# Designing a minibinder for a PrcB C-terminal domain

The target, a bacterial PrcB C-terminal domain-containing protein: MPWRSALLSLGVLLLAGACAGRTSGTPLSFSTVELGVSSGIREPTRIVARTSREWLVVWARHVQPVGAVVPPPVDFSREMVVGVFMGQRETGGYQIEIIGVERTASVLRVLYVTREPEAGAILTQALTQPFHLVRLARDDAFVSFVRESGAR

The starting 70-residue binder: QELSDDEIIRKYYRAHEDQFGSVKDKLSPKQRRFYDRMKADDFDVDDEEEIDEFFALYQIYLAVQAAAAA

Computed backbone of the complex, before any changes:
């Protein structure tokens, strides 16, 4: 008869601990264009698209080899796209996600997290390319991508 | 092998040729001329107006698909 619970000892701590030493900017709204694990972009990549051509290049590479998929419309006179691509992984269980966008006086910060498979997880034995593409109001500031600590 | 940015755009356009052909009768004369140039590989991949024309054609295709599904 089993009666032991495994107690997760904490390393500790607070979910916001890794961000505590950084001055926060003003939070901005954004929405997902696509979040997933399959992409033709196989190298670690961060993208900013402010024109239809920049977006078309990213999207055309992203949807290879399928090819005939069109993104939701984006009006680049009012909006822009940012994205994070993890690069190719040997299994499922990986994820990358934009969790916030902030504006400082001079910088547009794109905050994202990565997740790896949990120990002992049953993993799909297929190549994956985790990514997240989001759209937001057009902003001409320099874009900085910042990886946050997600869970501890 | 890695395709250049121009090559990937041209490949992406070719992938949509049959879709746009299926709605050719819904295109304006200007849109039809763009479609014919696209098929002939006679367009400027750096021209933002021509890229916007491509997306406008696709919106017509989507609208026809939505009407057929209703």
């Amino acid at each position: 008869m089993p009666w032991r619970s495994a107690l997760l000892s904490l390393g500790v701590l607070l979910l916001a601990g890794a961000c505590a030493g950084r001055t926060s900017g003003t939070p901005l709204s954004f929405s997902t264009v696509e979040l997933g694990v399959s992409s033709g972009i196989r190298e670690p990549t961060r993208i900013v698209a402010r024109t239809s051509r920049e977006w078309l290049v990213v999207w055309a590479r992203h949807v290879q080899p399928v090819g005939a998929v069109v993104p939701p419309p984006v009006d680049f006179s009012r909006e822009m796209v940012v994205g994070v691509f993890m690069g190719q992984r040997e299994t499922g269980g990986y994820q990358i996600e934009i969790i916030g966008v902030e504006r400082t006086a001079s910088v547009l910060r794109v905050l994202y997290v990565t997740r790896e498979p949990e120990a002992g997880a049953i993993l799909t034995q297929a190549l994956t390319q985790p990514f997240h593409l989001v759209r937001l109001a057009r902003d001409d500031a320099f874009v900085s991508f910042v990886r946050e600590s997600g869970a501890r | 092998q890695e395709l250049s940015d121009d090559e990937i755009i041209r490949k992406y356009y070719r992938a949509h040729e049959d879709q746009f052909g299926s709605v050719k009768d819904k295109l304006s004369p200007k849109q039809r001329r763009f479609y014919d140039r696209m098929k002939a590989d006679d367009f400027d991949v750096d021209d933002e107006e021509e890229i916007d024309e491509f997306f406008a054609l696709y919106q017509i295709y989507l609208a026809v698909q939505a009407a057929a599904a209703a």

The site comprises a target helix spanning S52 to V63, with T51 before it and a loop running through P73 after it. The binder faces it with helices 1 and 3 and nearby loops. All structures and outcomes here are computed predictions, plausible but untested. Each round mutates the parent, the best design so far.

## Round 1

What does D5E+Y12L+F55V do to the starting design?

The modelled interaction gets weaker. In helix 1, E5 trades a salt bridge with target R61 for one with R53. L12 loses tyrosine's packing against target W59 and V63 and, lacking a hydroxyl, its hydrogen bond to the V69 backbone. In helix 3, V55 only grazes the target, whereas phenylalanine met L56, V70 and P71. Any of these could contribute.

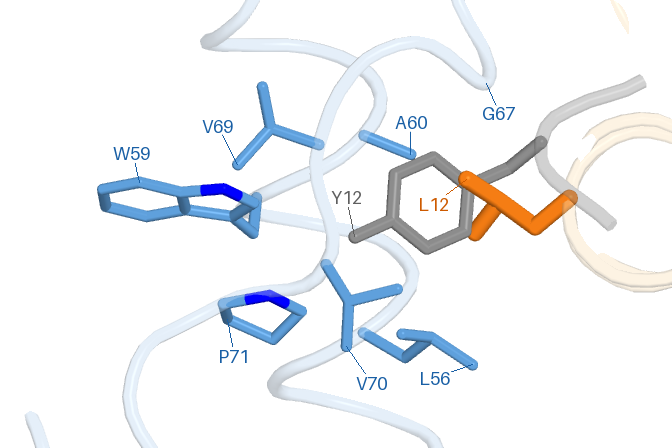
Y12L near target L56, W59, A60 and V69, with the old side chain gray, the new one orange and target residues blue. Each close-up shows one of several predicted models, with close polar atoms joined by dashes; the description keeps to bonds found in a majority of the models.

## Round 2

How does Y12L+V45W compare with the parent?

It is expected to be a weaker binder. L12 again gives up target W59 and V69, while W45, in a binder loop, loses the backbone hydrogen bond to target R53. The repeated loss suggests that tyrosine's reach matters, though Y12L is never tested alone.

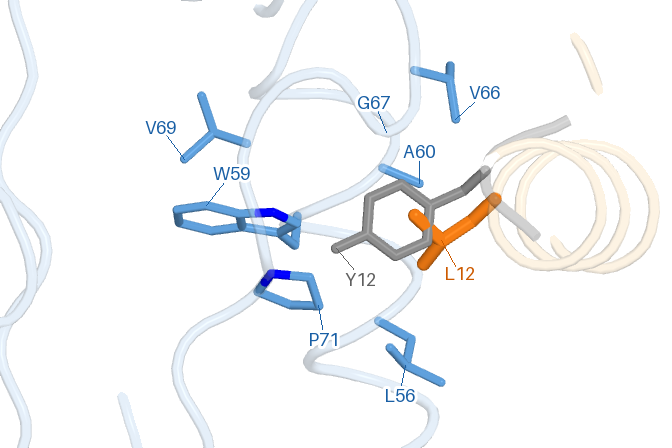
Y12L beside target L56, W59, V66 and V69.

## Round 3

What follows from Q19Y+F55Y?

The pair is predicted to destabilize the complex. Y19 in helix 1 gains packing against target A68, but Y55 loses P71 and only skims L56 and V70. Binder E48 also loses hydrogen bonds to target T51 and S52. The added hydroxyl at position 55 may suit its nonpolar surroundings poorly.

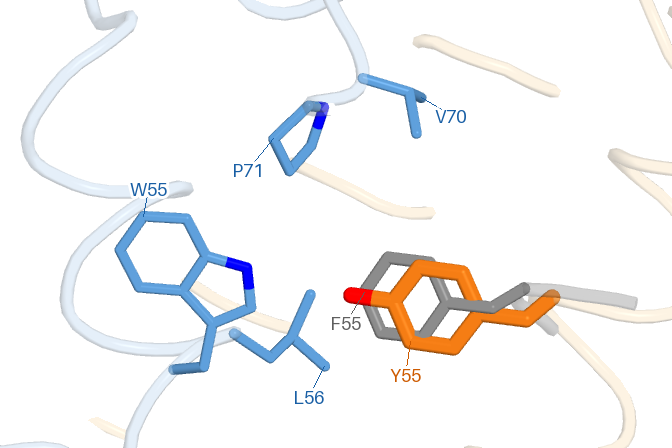
F55Y with target W55, L56, V70 and P71.

## Round 4

How does the design respond to S4H+V45A+I51H?

The modelled interaction gets much weaker, and no reliable binding arrangement emerges. In the parent, S4 just brushes target R61, V45 hydrogen-bonds to R53, and I51 in helix 3 rests against S52, R53 and L56. Polar histidine may replace that isoleucine poorly, but the mutations cannot be separated.

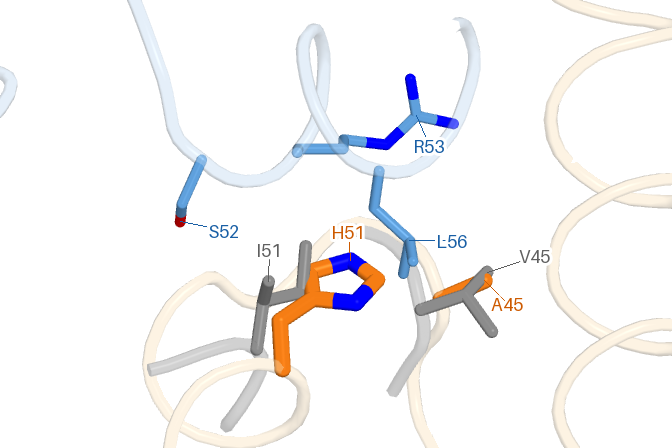
I51H and V45A near target S52, R53 and L56.

## Round 5

What happens with E17L alone?

The design is expected to be a stronger binder, and becomes the parent. Neither side chain at this helix 1 position keeps contact with the target, so contacts do not explain the gain. Leucine might support the binder's own fold.

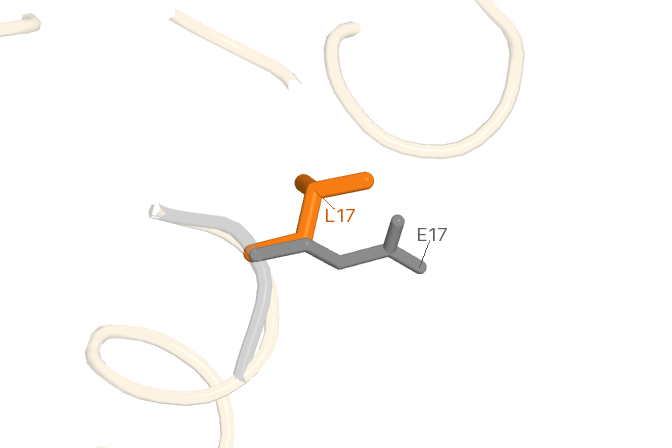
E17L, with no target residue close enough to draw.

## Round 6

What is the effect of I8T+Y58L?

The pair is predicted to stabilize the complex, and both mutations carry forward. T8 in helix 1 drops isoleucine's contact with target Q64 but still meets A60 and R61, and adds a hydrogen bond to R61. L58 in helix 3 keeps tyrosine's packing against target V70. The new hydrogen bond may help, though neither mutation is isolated.

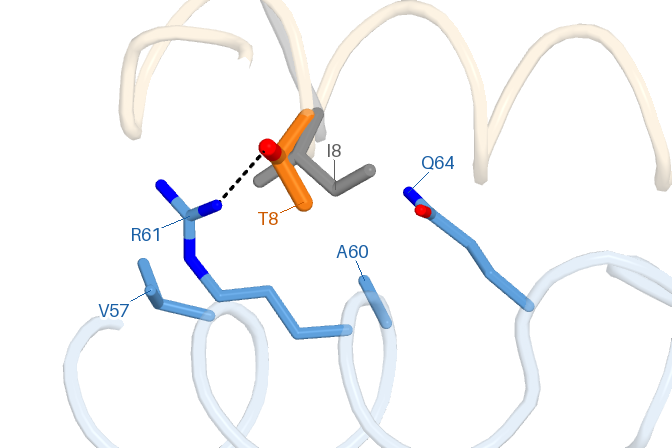
I8T among target V57, A60, R61 and Q64.

## Round 7

How does A15P+F54W fare?

A much weaker binder is expected. P15 scarcely reaches target A68, which alanine packed against. W54 in helix 3 keeps its contact with target L56, but binder I51 loses it. Proline lacks the backbone NH that a helix needs and may distort helix 1, while tryptophan could crowd its neighbors.

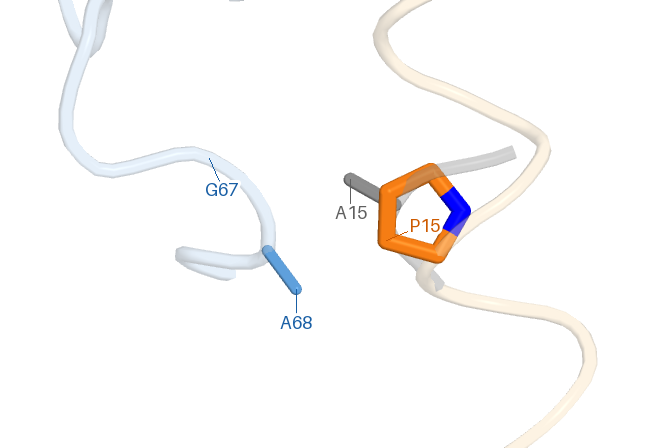
A15P next to target G67 and A68.

## Round 8

What does I9A+A15I+L58A change?

The modelled interaction weakens. I15 adds target G67 to its A68 contact, and A58 still reaches V70. In helix 1, however, A9 retains only L56, where isoleucine also covered R53 and V57. That lost coverage is a plausible cause.

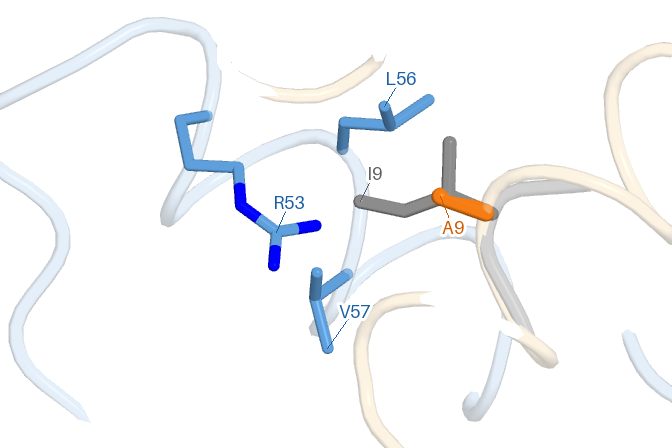
I9A facing target R53, L56 and V57.

## Round 9

What comes of I60V?

Predicted binding is essentially unchanged, and the parent stays. This helix 3 position has no lasting target contact with either residue, which fits the indifference to losing a methyl group.

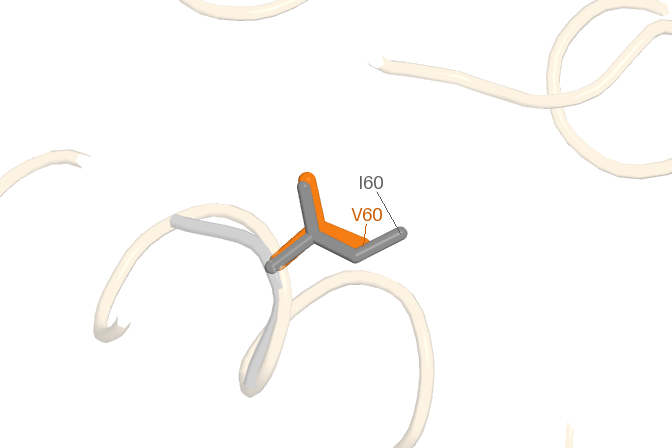
I60V, with no target residue near enough to show.

## Round 10

Where does D5L+A15Y+Q19V leave the design?

The set is predicted to destabilize the complex severely, leaving no trustworthy placement. Leucine cannot form D5's salt bridge with target R61, and valine cannot replace Q19's side-chain hydrogen bonding, which in the parent reaches the A68 backbone. Tyrosine may also be too bulky where alanine met A68. Their individual shares are unknown.

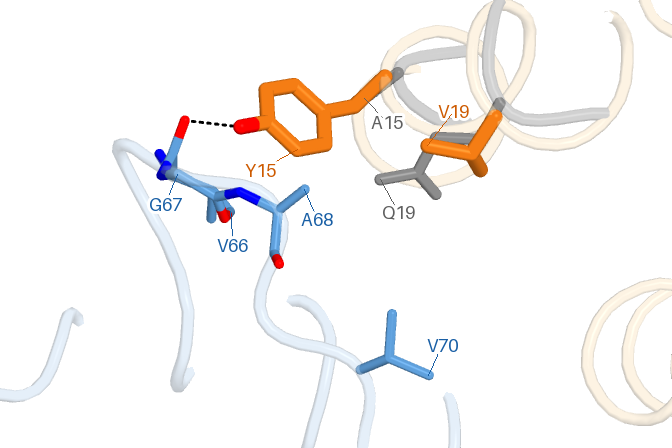
A15Y and Q19V by target V66, G67, A68 and V70.

## Round 11

What results from L3F+H16Q+I51R?

The modelled interaction gets far weaker. F3, in the opening loop, loses the backbone hydrogen bond to target R61. Q16 in helix 1 exchanges packing along A68 to V70 for a hydrogen bond to the G67 backbone. R51 hydrogen-bonds to target S52 but leaves L56, and its positive charge may be unwelcome beside R53.

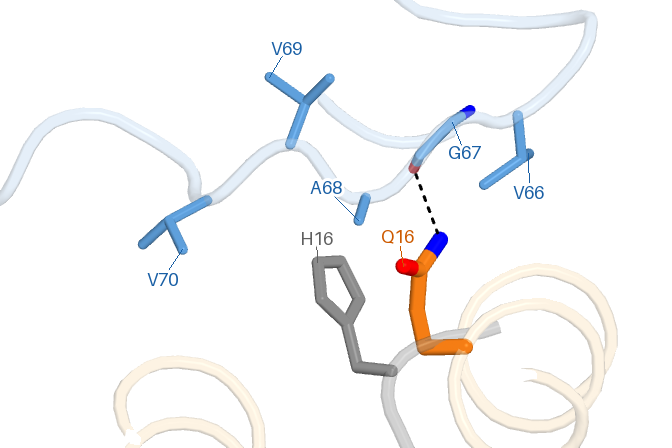
H16Q along the target loop from V66 to V70.

## Round 12

How does D6Q+V45Y affect the complex?

It is predicted to destabilize it. Neutral Q6 in helix 1 loses aspartate's salt bridge with target R53, and Y45 loses the backbone hydrogen bond to the same arginine. Binder I9 also slips off R53. Loosening the hold on this arginine probably accounts for the decline.

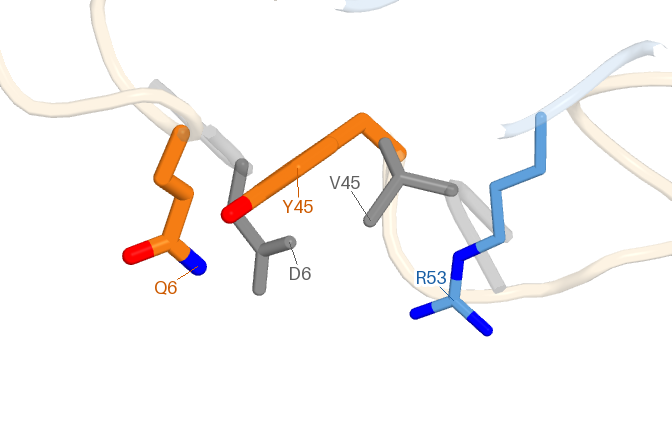
V45Y and D6Q around target R53.

## Round 13

What does Y12W do by itself?

The variant is expected to be a much weaker binder. Tryptophan still packs against target L56, W59 and A60, and hydrogen-bonds to the A60 backbone. It loses the parent's hydrogen bonds to W59 and the V69 backbone, along with V63 and G67 packing. This single mutation suggests that tyrosine's shape and hydroxyl matter more than aromatic bulk.

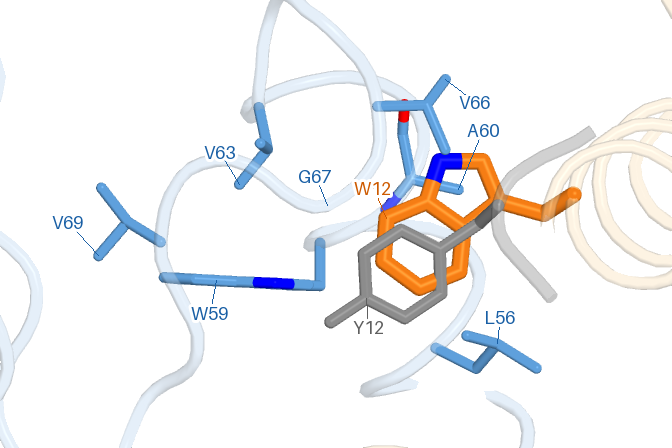
Y12W among target L56, W59, A60, V63 and V69.

## Round 14

What is the outcome of I9R+D46Y?

The modelled interaction weakens sharply, with no dependable docked structure. In the parent, I9 covers target R53, L56 and V57, while loop residue D46 forms a salt bridge with R53. Adding a positive charge near that arginine while removing a negative one is probably unfavorable.

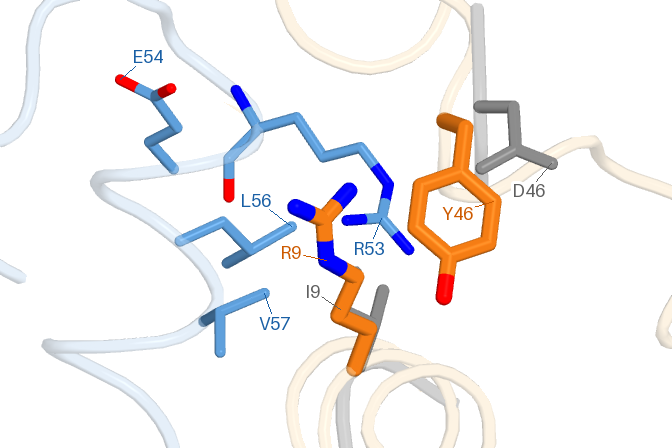
I9R and D46Y laid onto the parent's pose, near target R53, L56 and V57.

## Round 15

How does D5E+I9V+L62F turn out?

It is predicted to destabilize the complex greatly. E5 keeps target V57 but loses the R61 salt bridge, V9 no longer reaches R53, and F62 in helix 3 only grazes V70, which leucine packed against. Binder L3 also loses its hydrogen bond to R61. Even conservative substitutions may upset the fit to these arginines.

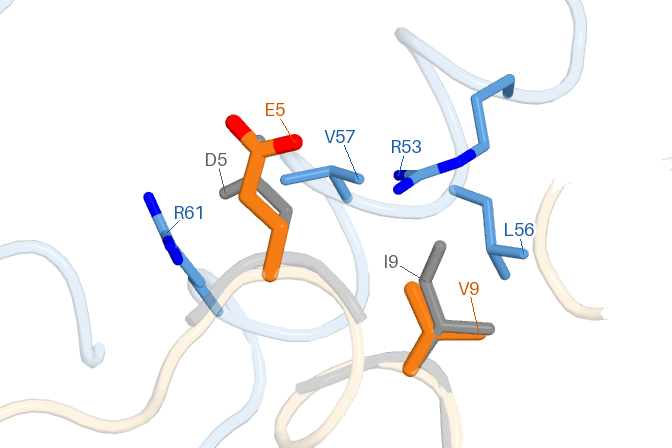
I9V and D5E opposite target R53, L56, V57 and R61.

## Round 16

What happens under Q19K+F20L+F55L?

The modelled interaction gets stronger, and this becomes the parent. K19 loses the hydrogen bond to target A68, and position 20 in helix 1 stays off the target. L55 keeps P71 but leaves S52, W55 and L56. Binder E48 gains packing against target R53, while Y12 loses V63, G67 and its W59 hydrogen bond. These contacts do not readily explain the gain.

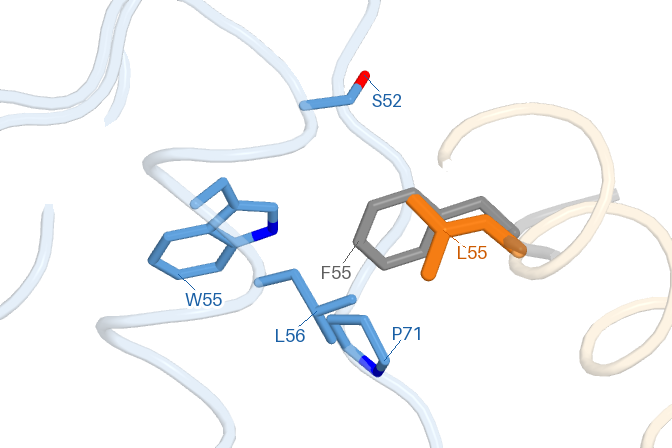
F55L near target S52, W55, L56 and P71.

## Round 17

What is the net effect of T8V+H16S+V45P?

Predicted binding holds about level, so the parent stays. V8 trades the hydrogen bond to target R61 for broader packing across V57, A60 and R61. Position 16 touches the target only lightly before and after. P45 preserves the backbone hydrogen bond to R53, suggesting that loop shape matters more here than the particular side chain.

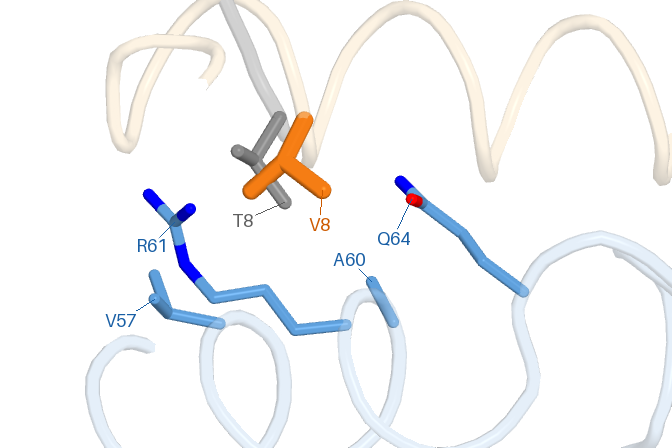
T8V beside target V57, A60 and R61.

## Round 18

How does E48L+D52L compare?

A weaker binder is expected. In helix 3, E48 hydrogen-bonds to target T51 and the backbone of S52 and R53, and D52 hydrogen-bonds to S52. The leucines can do neither and make only glancing contact. This end of the target helix, with its exposed backbone NH groups, appears to prefer hydrogen-bond acceptors.

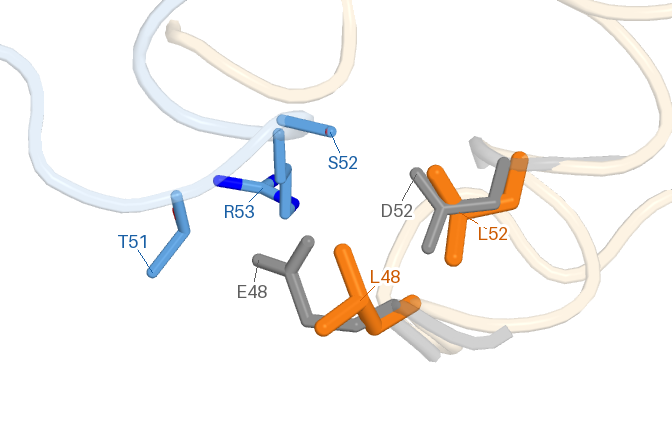
E48L and D52L by target T51, S52 and R53.

## The final design

The best design comes from round 16 and carries I8T+E17L+Q19K+F20L+F55L+Y58L. It is expected to be a much stronger binder than the start, and its interface is modelled with confidence.

Its sequence: QELSDDETIRKYYRAHLDKLGSVKDKLSPKQRRFYDRMKADDFDVDDEEEIDEFLALLQIYLAVQAAAAA

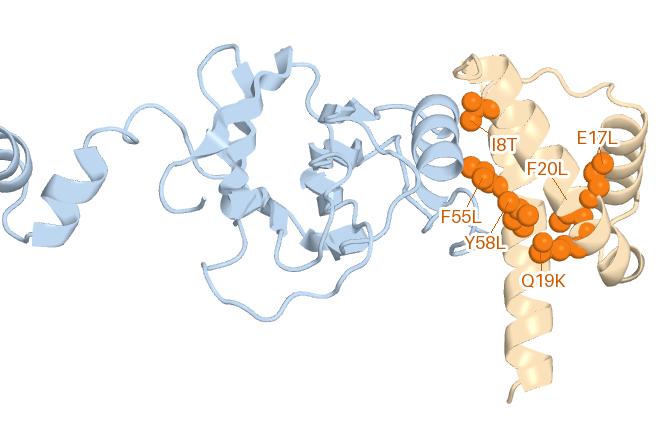
The final complex, with the target pale blue, the binder pale orange and side chains that differ from the start as orange spheres.

## What this target wants

The predictions favor tyrosine at binder position 12, lying against target L56, W59 and A60 and hydrogen-bonding to the V69 backbone. They favor isoleucines at 9 and 51 over target R53 and L56, and leucines at 55, 58 and 62 along V70 and P71.

Around this core, they favor acidic side chains: binder D5 for target R61, D6 and D46 for R53, and E48 and D52 for the start of the target helix. Binder positions 3 and 45 contribute through backbone hydrogen bonds, and position 8 appears to accept threonine or valine. Away from the target, leucine is favored over glutamate at 17.

The predictions argue against replacing Y12, shrinking I9, removing those acids, placing positive charge near target R53, or putting proline at 15 or a large aromatic at 45. Most of these preferences are inferred from combined mutations, and only Y12W and E17L tie a change in predicted binding to a single position.